Student: The target is rubredoxin from Syntrophus aciditrophicus: MNPGREGKMEKYKCSVCFYVYDPERGDPKSGIPPGTAFEDLPDNWTCPMCRSAKSKFSPSKPRHFSHPPGS

The starting nanobody, numbered sequentially along its chain, is: QVQLVESGGGLVQAGGSLRLSCAVSGRLSSNYDYGWFRQAPGKEREFVATIKQRDGTTLYADSVKGRFTISRDTAKNMVFLQMNSLKIEDTALYYCAVEDYEEDYYGYYYPLGLYWGQGTQVTVSS

Folding the sequences together gives this model.
């Protein structure tokens, strides 16, 4: 991924709990403003819900309509 | 749709035990995780415990480790929270939750739904 963020900013899901990092919302309580890509979070950032490490997160995508039902 | 109903809350003395139950109905995919959360008066809802369907992995909030145990009965679509050595600060409305999702080849997470129960009250007295 280019450092310029020329594509969409992905949401990231904590693999441990139910928290989803949404770049559009950021994490203001931890000093992370809206518009911050997950990749730009500090290495020591932790999940606000369960405090799991950044490495416990995986990319999350919205469900697409590109697959027909039942295929 | 998916519905969750908690039970087992009540009044208990400090040092005592309670077992919460959550009955889950409706259709889930093959990928879902259960959780317990709680909300005390004047505080934000906080994470208590989760159990992953895929491998049974559990995680607990630091404040409850060693005292609380999450478990499930897949055949009955139930999830439980065994609470031992209860403290006054454990007083809260306890919520059961289930998160349904899909995961692709590349490990991408696709949310299908996040469902909450109405909560069951736990009150710990001295």
């Amino acid at each position: 991924m280019n450092p310029g963020r020329e594509g969409k900013m992905e949401k990231y899901k904590c693999s441990v709990c139910f928290y989803v990092y949404d770049p559009e919302r950021g994490d203001p309580k931890s000093g992370i403003p809206p518009g911050t890509a997950f990749e730009d979070l500090p290495d020591n950032w932790t999940c606000p819900m369960c405090r799991s490490a950044k490495s416990k997160f995986s990319p999350s995508k919205p469900r697409h309509f590109s697959h027909p039902p039942g295929s | 749709q998916v519905q969750l109903v908690e039970s087992g809350g009540g009044l208990v003395q400090a040092g005592g035990s309670l077992r919460l139950s959550c009955a889950v109905s409706g259709r889930l995919s093959s990928n879902y995780d259960y959780g317990w959360f709680r909300q005390a008066p004047g505080k934000e809802r906080e994470f208590v415990a989760t159990i992953k369907q895929r491998d049974g992995t559990t995680l607990y909030a630091d404040s409850v480790k060693g005292r609380f145990t999450i478990s499930r009965d897949t055949a009955k679509n139930m999830v439980f929270l065994q609470m031992n050595s209860l403290k006054i600060e454990d007083t809260a409305l306890y919520y059961c939750a289930v998160e349904d999702y899909e995961e692709d080849y590349y490990g991408y997470y696709y949310p299908l739904g996040l469902y909450w129960g109405q909560g069951t009250q736990v009150t710990v007295s001295s």

Tutor: All the structures and outcomes we discuss are computed, and none has been measured.

Student: What does the first trial, D33S+Y109S+Y110F, do?

Tutor: It is computed to be unfavorable, so the starting design remains the baseline. The binder's CDR3 residue Tyr109 lies against target Lys13 and Ser60 and makes backbone hydrogen bonds with target Pro59 and Lys61. Its neighbor Tyr110 covers target Lys61 and Pro62, while CDR1's Asp33 only grazes target Phe18. The variant cannot be placed reliably, so its contacts are unknown.

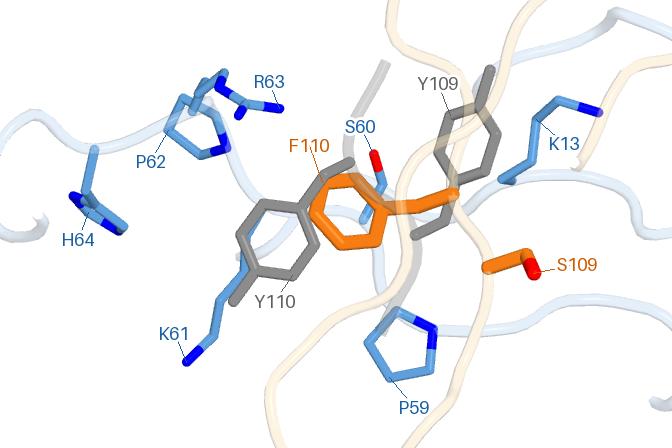
Y109S+Y110F is overlaid on the earlier pose near target Lys13, Lys61 and Pro62, with old side chains gray, new ones orange and target residues blue. Each close-up shows one of several predicted models, with close polar atoms joined by dashes; the discussion ignores those that don't recur across predictions.

Student: And G35H+Y109F?

Tutor: That is a predicted loss, again without a dependable placement. Phenylalanine keeps the ring of Tyr109 but drops its hydroxyl, and histidine adds bulk in CDR1 where Gly35 skims target Phe18. Either could be responsible.

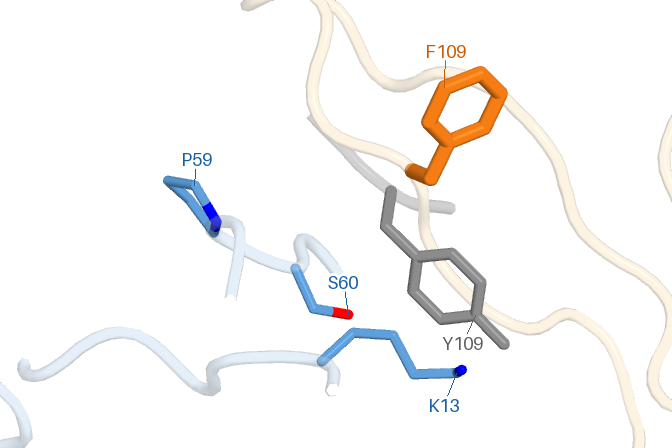
Y109F is overlaid on the earlier pose beside target Lys13, Pro59 and Ser60.

Student: How does Y34L+E99Q+L114A fare?

Tutor: It is computed to be unfavorable, and its position on the target is uncertain. In the baseline, CDR3's Glu99 forms a salt bridge with target Lys13. Glu99 and Leu114 both rest on target Phe18, which CDR1's Tyr34 just brushes. Removing a charge and trimming hydrophobic side chains may undermine that patch.

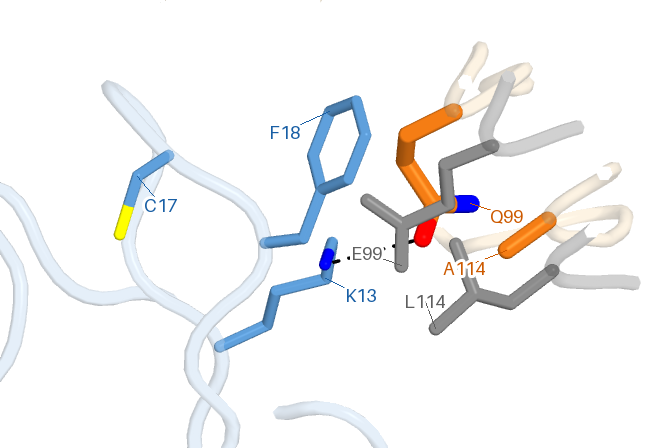
E99Q+L114A is shown with target Lys13, Cys17 and Phe18.

Student: What about T50N+E103Y?

Tutor: This brings a large predicted gain and becomes the baseline. In CDR2, Asn50 keeps the hydrogen bond that threonine makes to the backbone of target Val16, but leans on target Phe18 instead of Cys17. In CDR3, Glu103 has no lasting contact, whereas Tyr103 lightly meets target Lys13, Ser15 and Ser58. The binder's Phe47 and Tyr110 let go of target Cys50 and Pro62, respectively. Better coverage of Phe18 might help, but the edits share the credit.

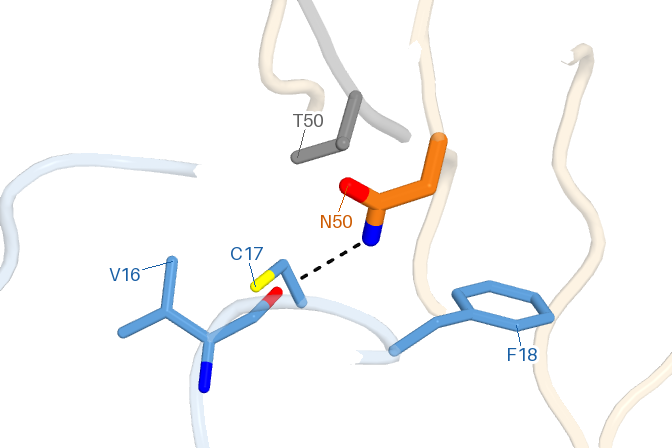
T50N is shown with target Val16, Cys17 and Phe18.

Student: What comes of Y103E+Y109L?

Tutor: A large predicted loss, with no trustworthy arrangement of the complex. The binder gives up the light contacts of Tyr103 and the ring of Tyr109 together. Leucine can make the same backbone hydrogen bonds in principle, but may not support the loop as a flat ring does.

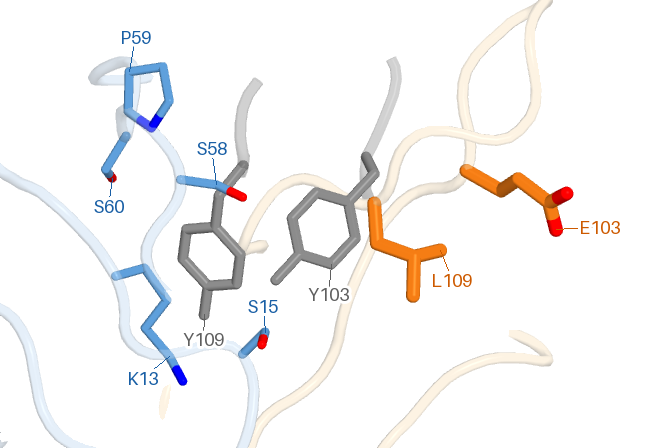
Y103E+Y109L is overlaid on the earlier pose near target Lys13, Ser15, Ser58 and Ser60.

Student: And N50T+L114D?

Tutor: The pair is computed to be unfavorable. The restored Thr50 only skims target Val16, Cys17 and Phe18, without the hydrogen bond. Asp114 trades leucine's contact with Phe18 for a salt bridge to target Arg63, against which the binder's Pro111 replaces Leu112. The new charge pair apparently cannot make up for the looser hold around Phe18.

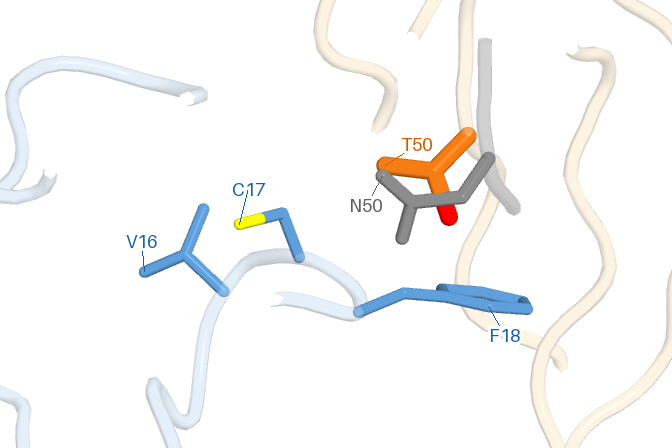
N50T is shown beside target Val16, Cys17 and Phe18.

Student: What happens with L59A+D100E+Y110D?

Tutor: They give a predicted gain, and all three enter the baseline. CDR2's Ala59 retains little of leucine's contact with target Val16 and Cys50. CDR3 position 100 has no stable partner before or after, and Asp110 lies against target Lys61 as tyrosine does. The binder shifts: its Asp104 now forms a salt bridge with Lys61, its Asn50 reaches target Cys17, and its Leu112 leaves target Arg63. Acidic side chains around that lysine plausibly help, though no edit is isolated.

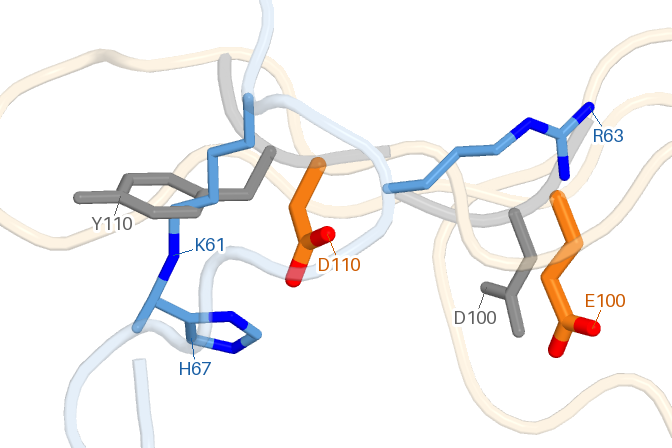
D100E+Y110D is shown with target Lys61, Arg63 and His67.

Student: How about D104S+L114M?

Tutor: Here there is a large predicted loss. CDR3's Ser104 has no lasting target contact, so the salt bridge to target Lys61 disappears, and the binder's Asp110 leaves that lysine too. Met114 still rests on target Phe18. New contacts from the binder's Phe47 to Phe18 and its Tyr108 to target Glu10 do not compensate. Releasing Lys61 seems the likelier cause.

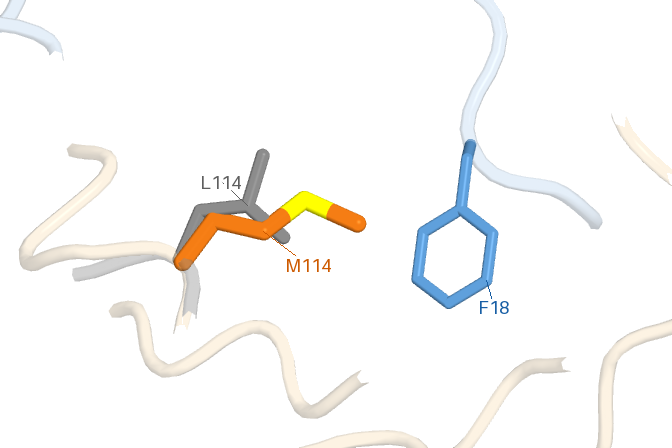
L114M is shown beside target Phe18, with the old binder overlaid on the new pose.

Student: What does R54S+Y106Q do?

Tutor: It is computed to be favorable and is carried forward as the baseline. Neither position, 54 in CDR2 or 106 in CDR3, has a steady target contact before or after. Elsewhere, the binder's Pro111 and Leu114 settle against target Phe65. The effect may be indirect, through loop shape, but the edited residues' contacts don't explain it.

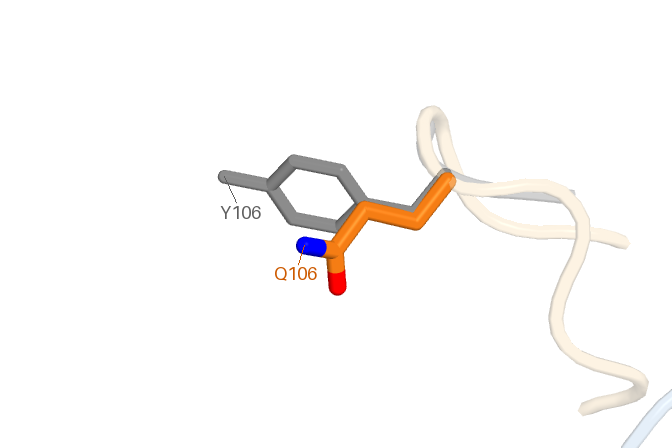
Y106Q is shown with the old binder overlaid on the new pose and no target residue close enough to draw.

Student: And D33E+V98T+D104L?

Tutor: The result is a large predicted loss. The longer Glu33 rests on target Phe18 and bridges to target Lys13, while the binder's Glu99 switches from Lys13 to target Arg63. The binder's Lys52 also ends up near Lys13, positive against positive. CDR3's Thr98 loses valine's faint contact with Phe18, Leu104 cannot pair with the charge of target Lys61, and Pro111 and Leu114 leave target Phe65. A new salt bridge can come with several costs.

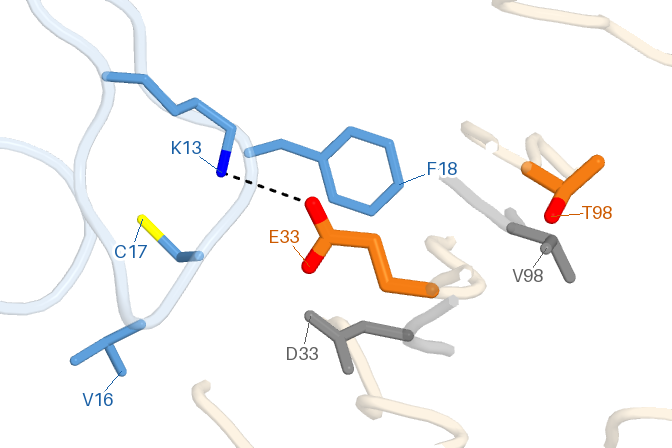
D33E+V98T is shown with target Lys13, Val16, Cys17 and Phe18.

Student: What about A97W+D110Y?

Tutor: This is computed to be strongly unfavorable. Trp97, at the base of CDR3, contacts target Phe18 as alanine does, and the binder's Phe47 joins it. Tyr110 stays against target Lys61, but the binder's Asp104 and Pro111 lose that lysine, salt bridge included. The added bulk may displace the loop, or the loss of an acid may loosen it.

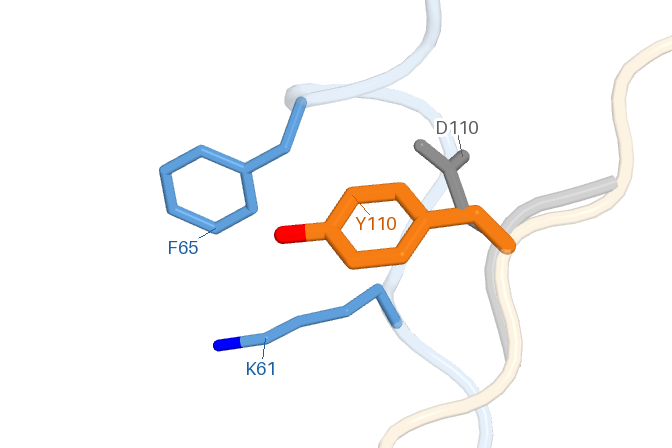
D110Y is shown near target Lys61 and Phe65, with the old binder overlaid on the new pose.

Student: How does A59M+Y108R+L114M turn out?

Tutor: As a large predicted loss. Met59 restores contact with target Val16 and Cys50. In CDR3, Tyr108 hydrogen-bonds to target Glu10 and lies across Glu10, Pro59 and Lys61; arginine makes a salt bridge to Glu10 but otherwise keeps only Pro59. Met114 holds target Phe18, yet both it and the binder's Pro111 lose target Phe65, and Asp104 sits less closely against Lys61. A charge pair may be a poor substitute for the ring's broad contact.

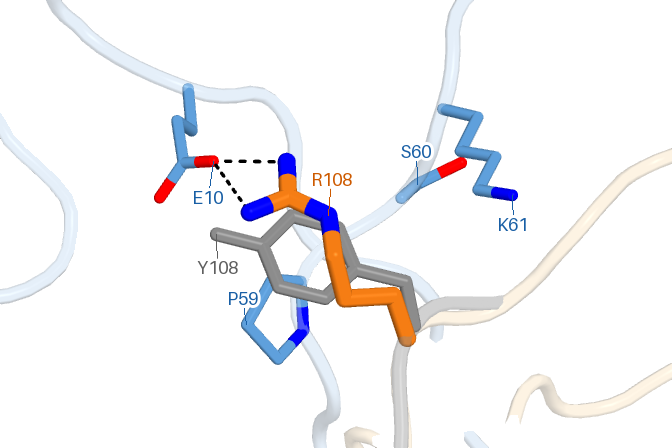
Y108R is shown with target Glu10, Pro59, Ser60 and Lys61.

Student: And E99R+Y109F+G113N?

Tutor: These are computed to be highly unfavorable, and the binder has no reliable placement. Arginine puts a positive charge where Glu99 pairs with target Lys13, so repulsion is plausible. But Tyr109 also loses its hydroxyl, and CDR3's flexible Gly113, which grazes target Phe65, gains a side chain.

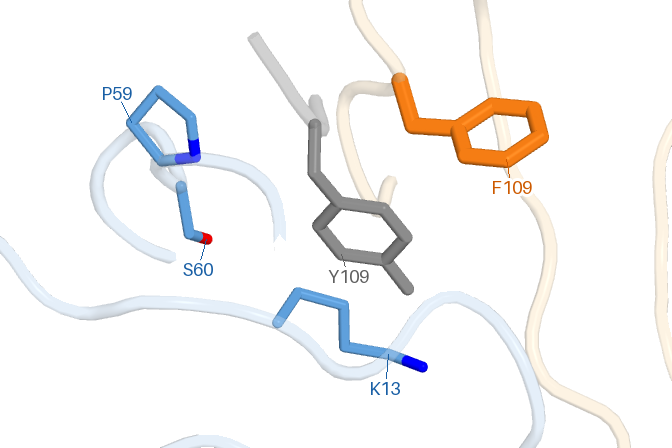
Y109F is overlaid on the earlier pose next to target Lys13, Pro59 and Ser60.

Student: What follows from N50W+L112W?

Tutor: A predicted loss. Trp50 keeps contact with target Cys17 and Phe18 but lacks the hydrogen bond to the target's Val16 backbone. Trp112 just brushes target His64 instead of Phe65. The binder's Glu99 leaves target Lys13 and Phe18 for Arg63, and its Asp104 loosens against target Lys61. The big rings seem to disturb existing contacts while adding little.

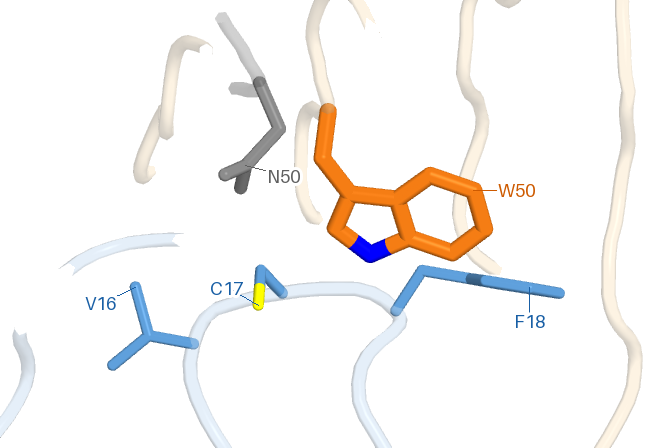
N50W is shown with target Val16, Cys17 and Phe18.

Student: How about G35S+D110E+L112I?

Tutor: That set gives a large predicted loss. Ser35 meets target Phe18 more fully than glycine, Glu110 stays on target Lys61, and Ile112 skims target Phe65 as leucine does. The contacts don't account for the outcome.

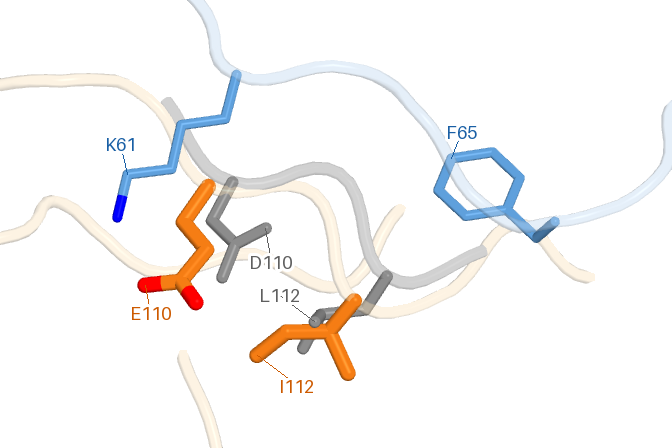
D110E+L112I is shown with target Lys61 and Phe65.

Student: And Y108H+L114N?

Tutor: They are computed to be very unfavorable. The smaller His108 keeps target Pro59 but loses Glu10 and Lys61. Polar Asn114 leaves target Phe18 and Phe65 and only grazes Arg63. The binder's Pro111 also loses Phe65, and its framework Trp116 loses target Pro68. Both edits give up contacts, and the two target rings probably suit a hydrophobic partner better.

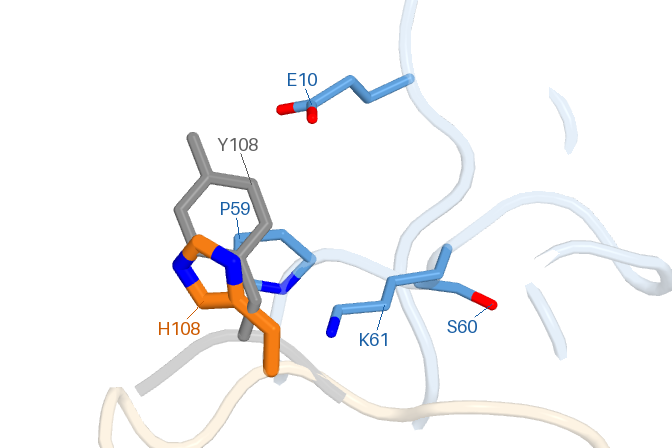
Y108H is shown with target Glu10, Pro59, Ser60 and Lys61.

Student: What does Y108S+Y109N+D110Q do?

Tutor: It produces a large predicted loss, with the binder's position unresolved. Two rings and an acid in CDR3 become neutral polar side chains. That likely strips away much of what holds the loop against target Glu10, Lys13 and the stretch from Pro59 to Lys61.

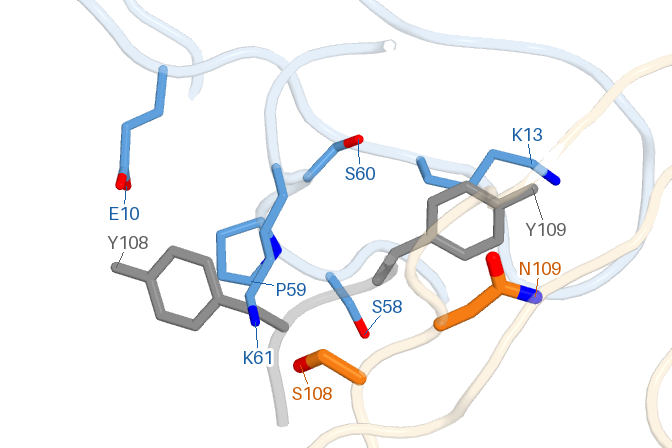
Y108S+Y109N is overlaid on the earlier pose near target Glu10, Lys13, Pro59 and Lys61.

Student: What about Y109R+P111L?

Tutor: The predicted loss is large, and no dependable complex emerges. Arginine brings positive charge to a binder position beside target Lys13. Leucine replaces the rigid Pro111, which nestles against target Lys61, Arg63 and Phe65. Repulsion, a floppier loop or both could be involved.

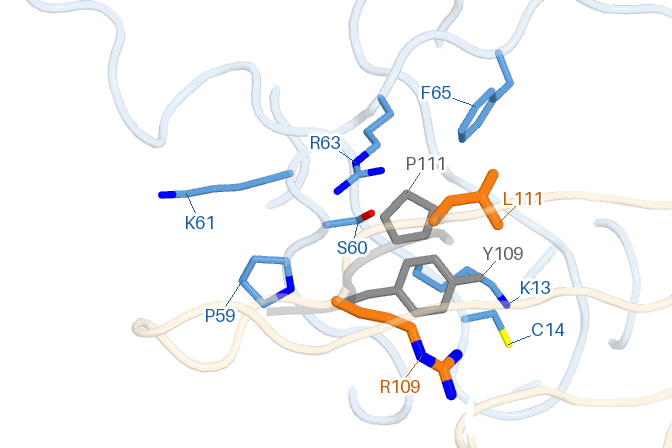
Y109R+P111L is overlaid on the earlier pose near target Lys13, Lys61, Arg63 and Phe65.

Student: And N50D+Y109F+D110F?

Tutor: This is computed to be strongly unfavorable. The binder moves: Asp50 stays on target Phe18 but trades the Val16 hydrogen bond for salt bridges with target Lys13 and Arg63. Phe109 relocates to target Tyr19, Pro48 and Met49, and Phe110 to target Lys29. Gone are the backbone bonds from binder position 109, Asp104's salt bridge and Tyr108's hydrogen bond. The new contacts apparently do not replace them.

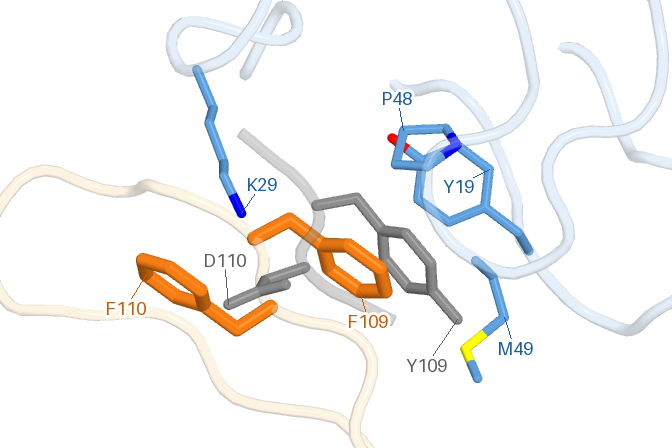
Y109F+D110F is shown with target Tyr19, Lys29, Pro48 and Met49, with the old binder overlaid on the new pose.

Student: Which design is best overall?

Tutor: The baseline carrying T50N+R54S+L59A+D100E+E103Y+Y106Q+Y110D. It is a large predicted gain over the start, though its interface is modelled with only moderate confidence. Its sequence is: QVQLVESGGGLVQAGGSLRLSCAVSGRLSSNYDYGWFRQAPGKEREFVANIKQSDGTTAYADSVKGRFTISRDTAKNMVFLQMNSLKIEDTALYYCAVEEYEYDYQGYYDPLGLYWGQGTQVTVSS

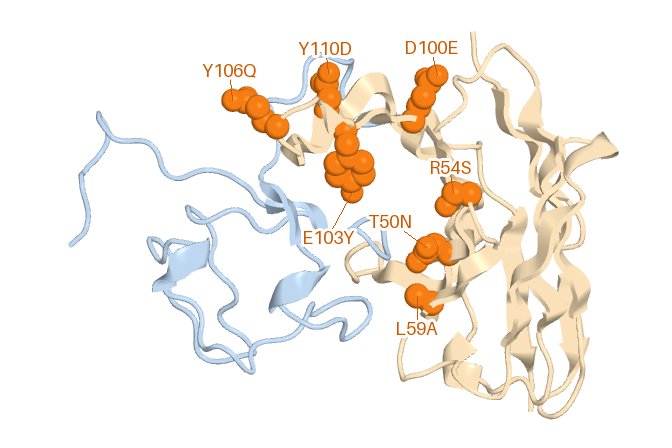
The whole final complex is shown with the target pale blue, the binder pale orange and side chains that differ from the start as orange spheres.

Student: So what does this target want from a binder?

Tutor: The predictions favor surrounding target Phe18 with the binder's Phe37, Asn50, Ala97, Glu99 and Leu114. Position 114 suits a hydrophobic side chain that, with Pro111, also reaches target Phe65. Position 50 suits a small neutral donor to the target's Val16 backbone, alongside Lys52, which bonds to the backbone of target Ser15. In the framework, Phe47 covers target Met49, and Trp116 covers target Pro68 and Pro69.

They also favor acids facing the target's positive residues: Glu99 at Lys13, Asp104 and Asp110 at Lys61, and framework Asp62 at Arg51. Tyrosines at binder positions 108 and 109 lie along the target's Pro59 to Lys61 stretch. Every variant replacing either fares worse, although edits always come in groups, so individual roles remain inferences.

The predictions argue against removing the acids at 99 and 104, adding positive charge near target Lys13, putting tryptophan beside target Phe18, making position 114 polar, or gaining a salt bridge at the expense of established contacts.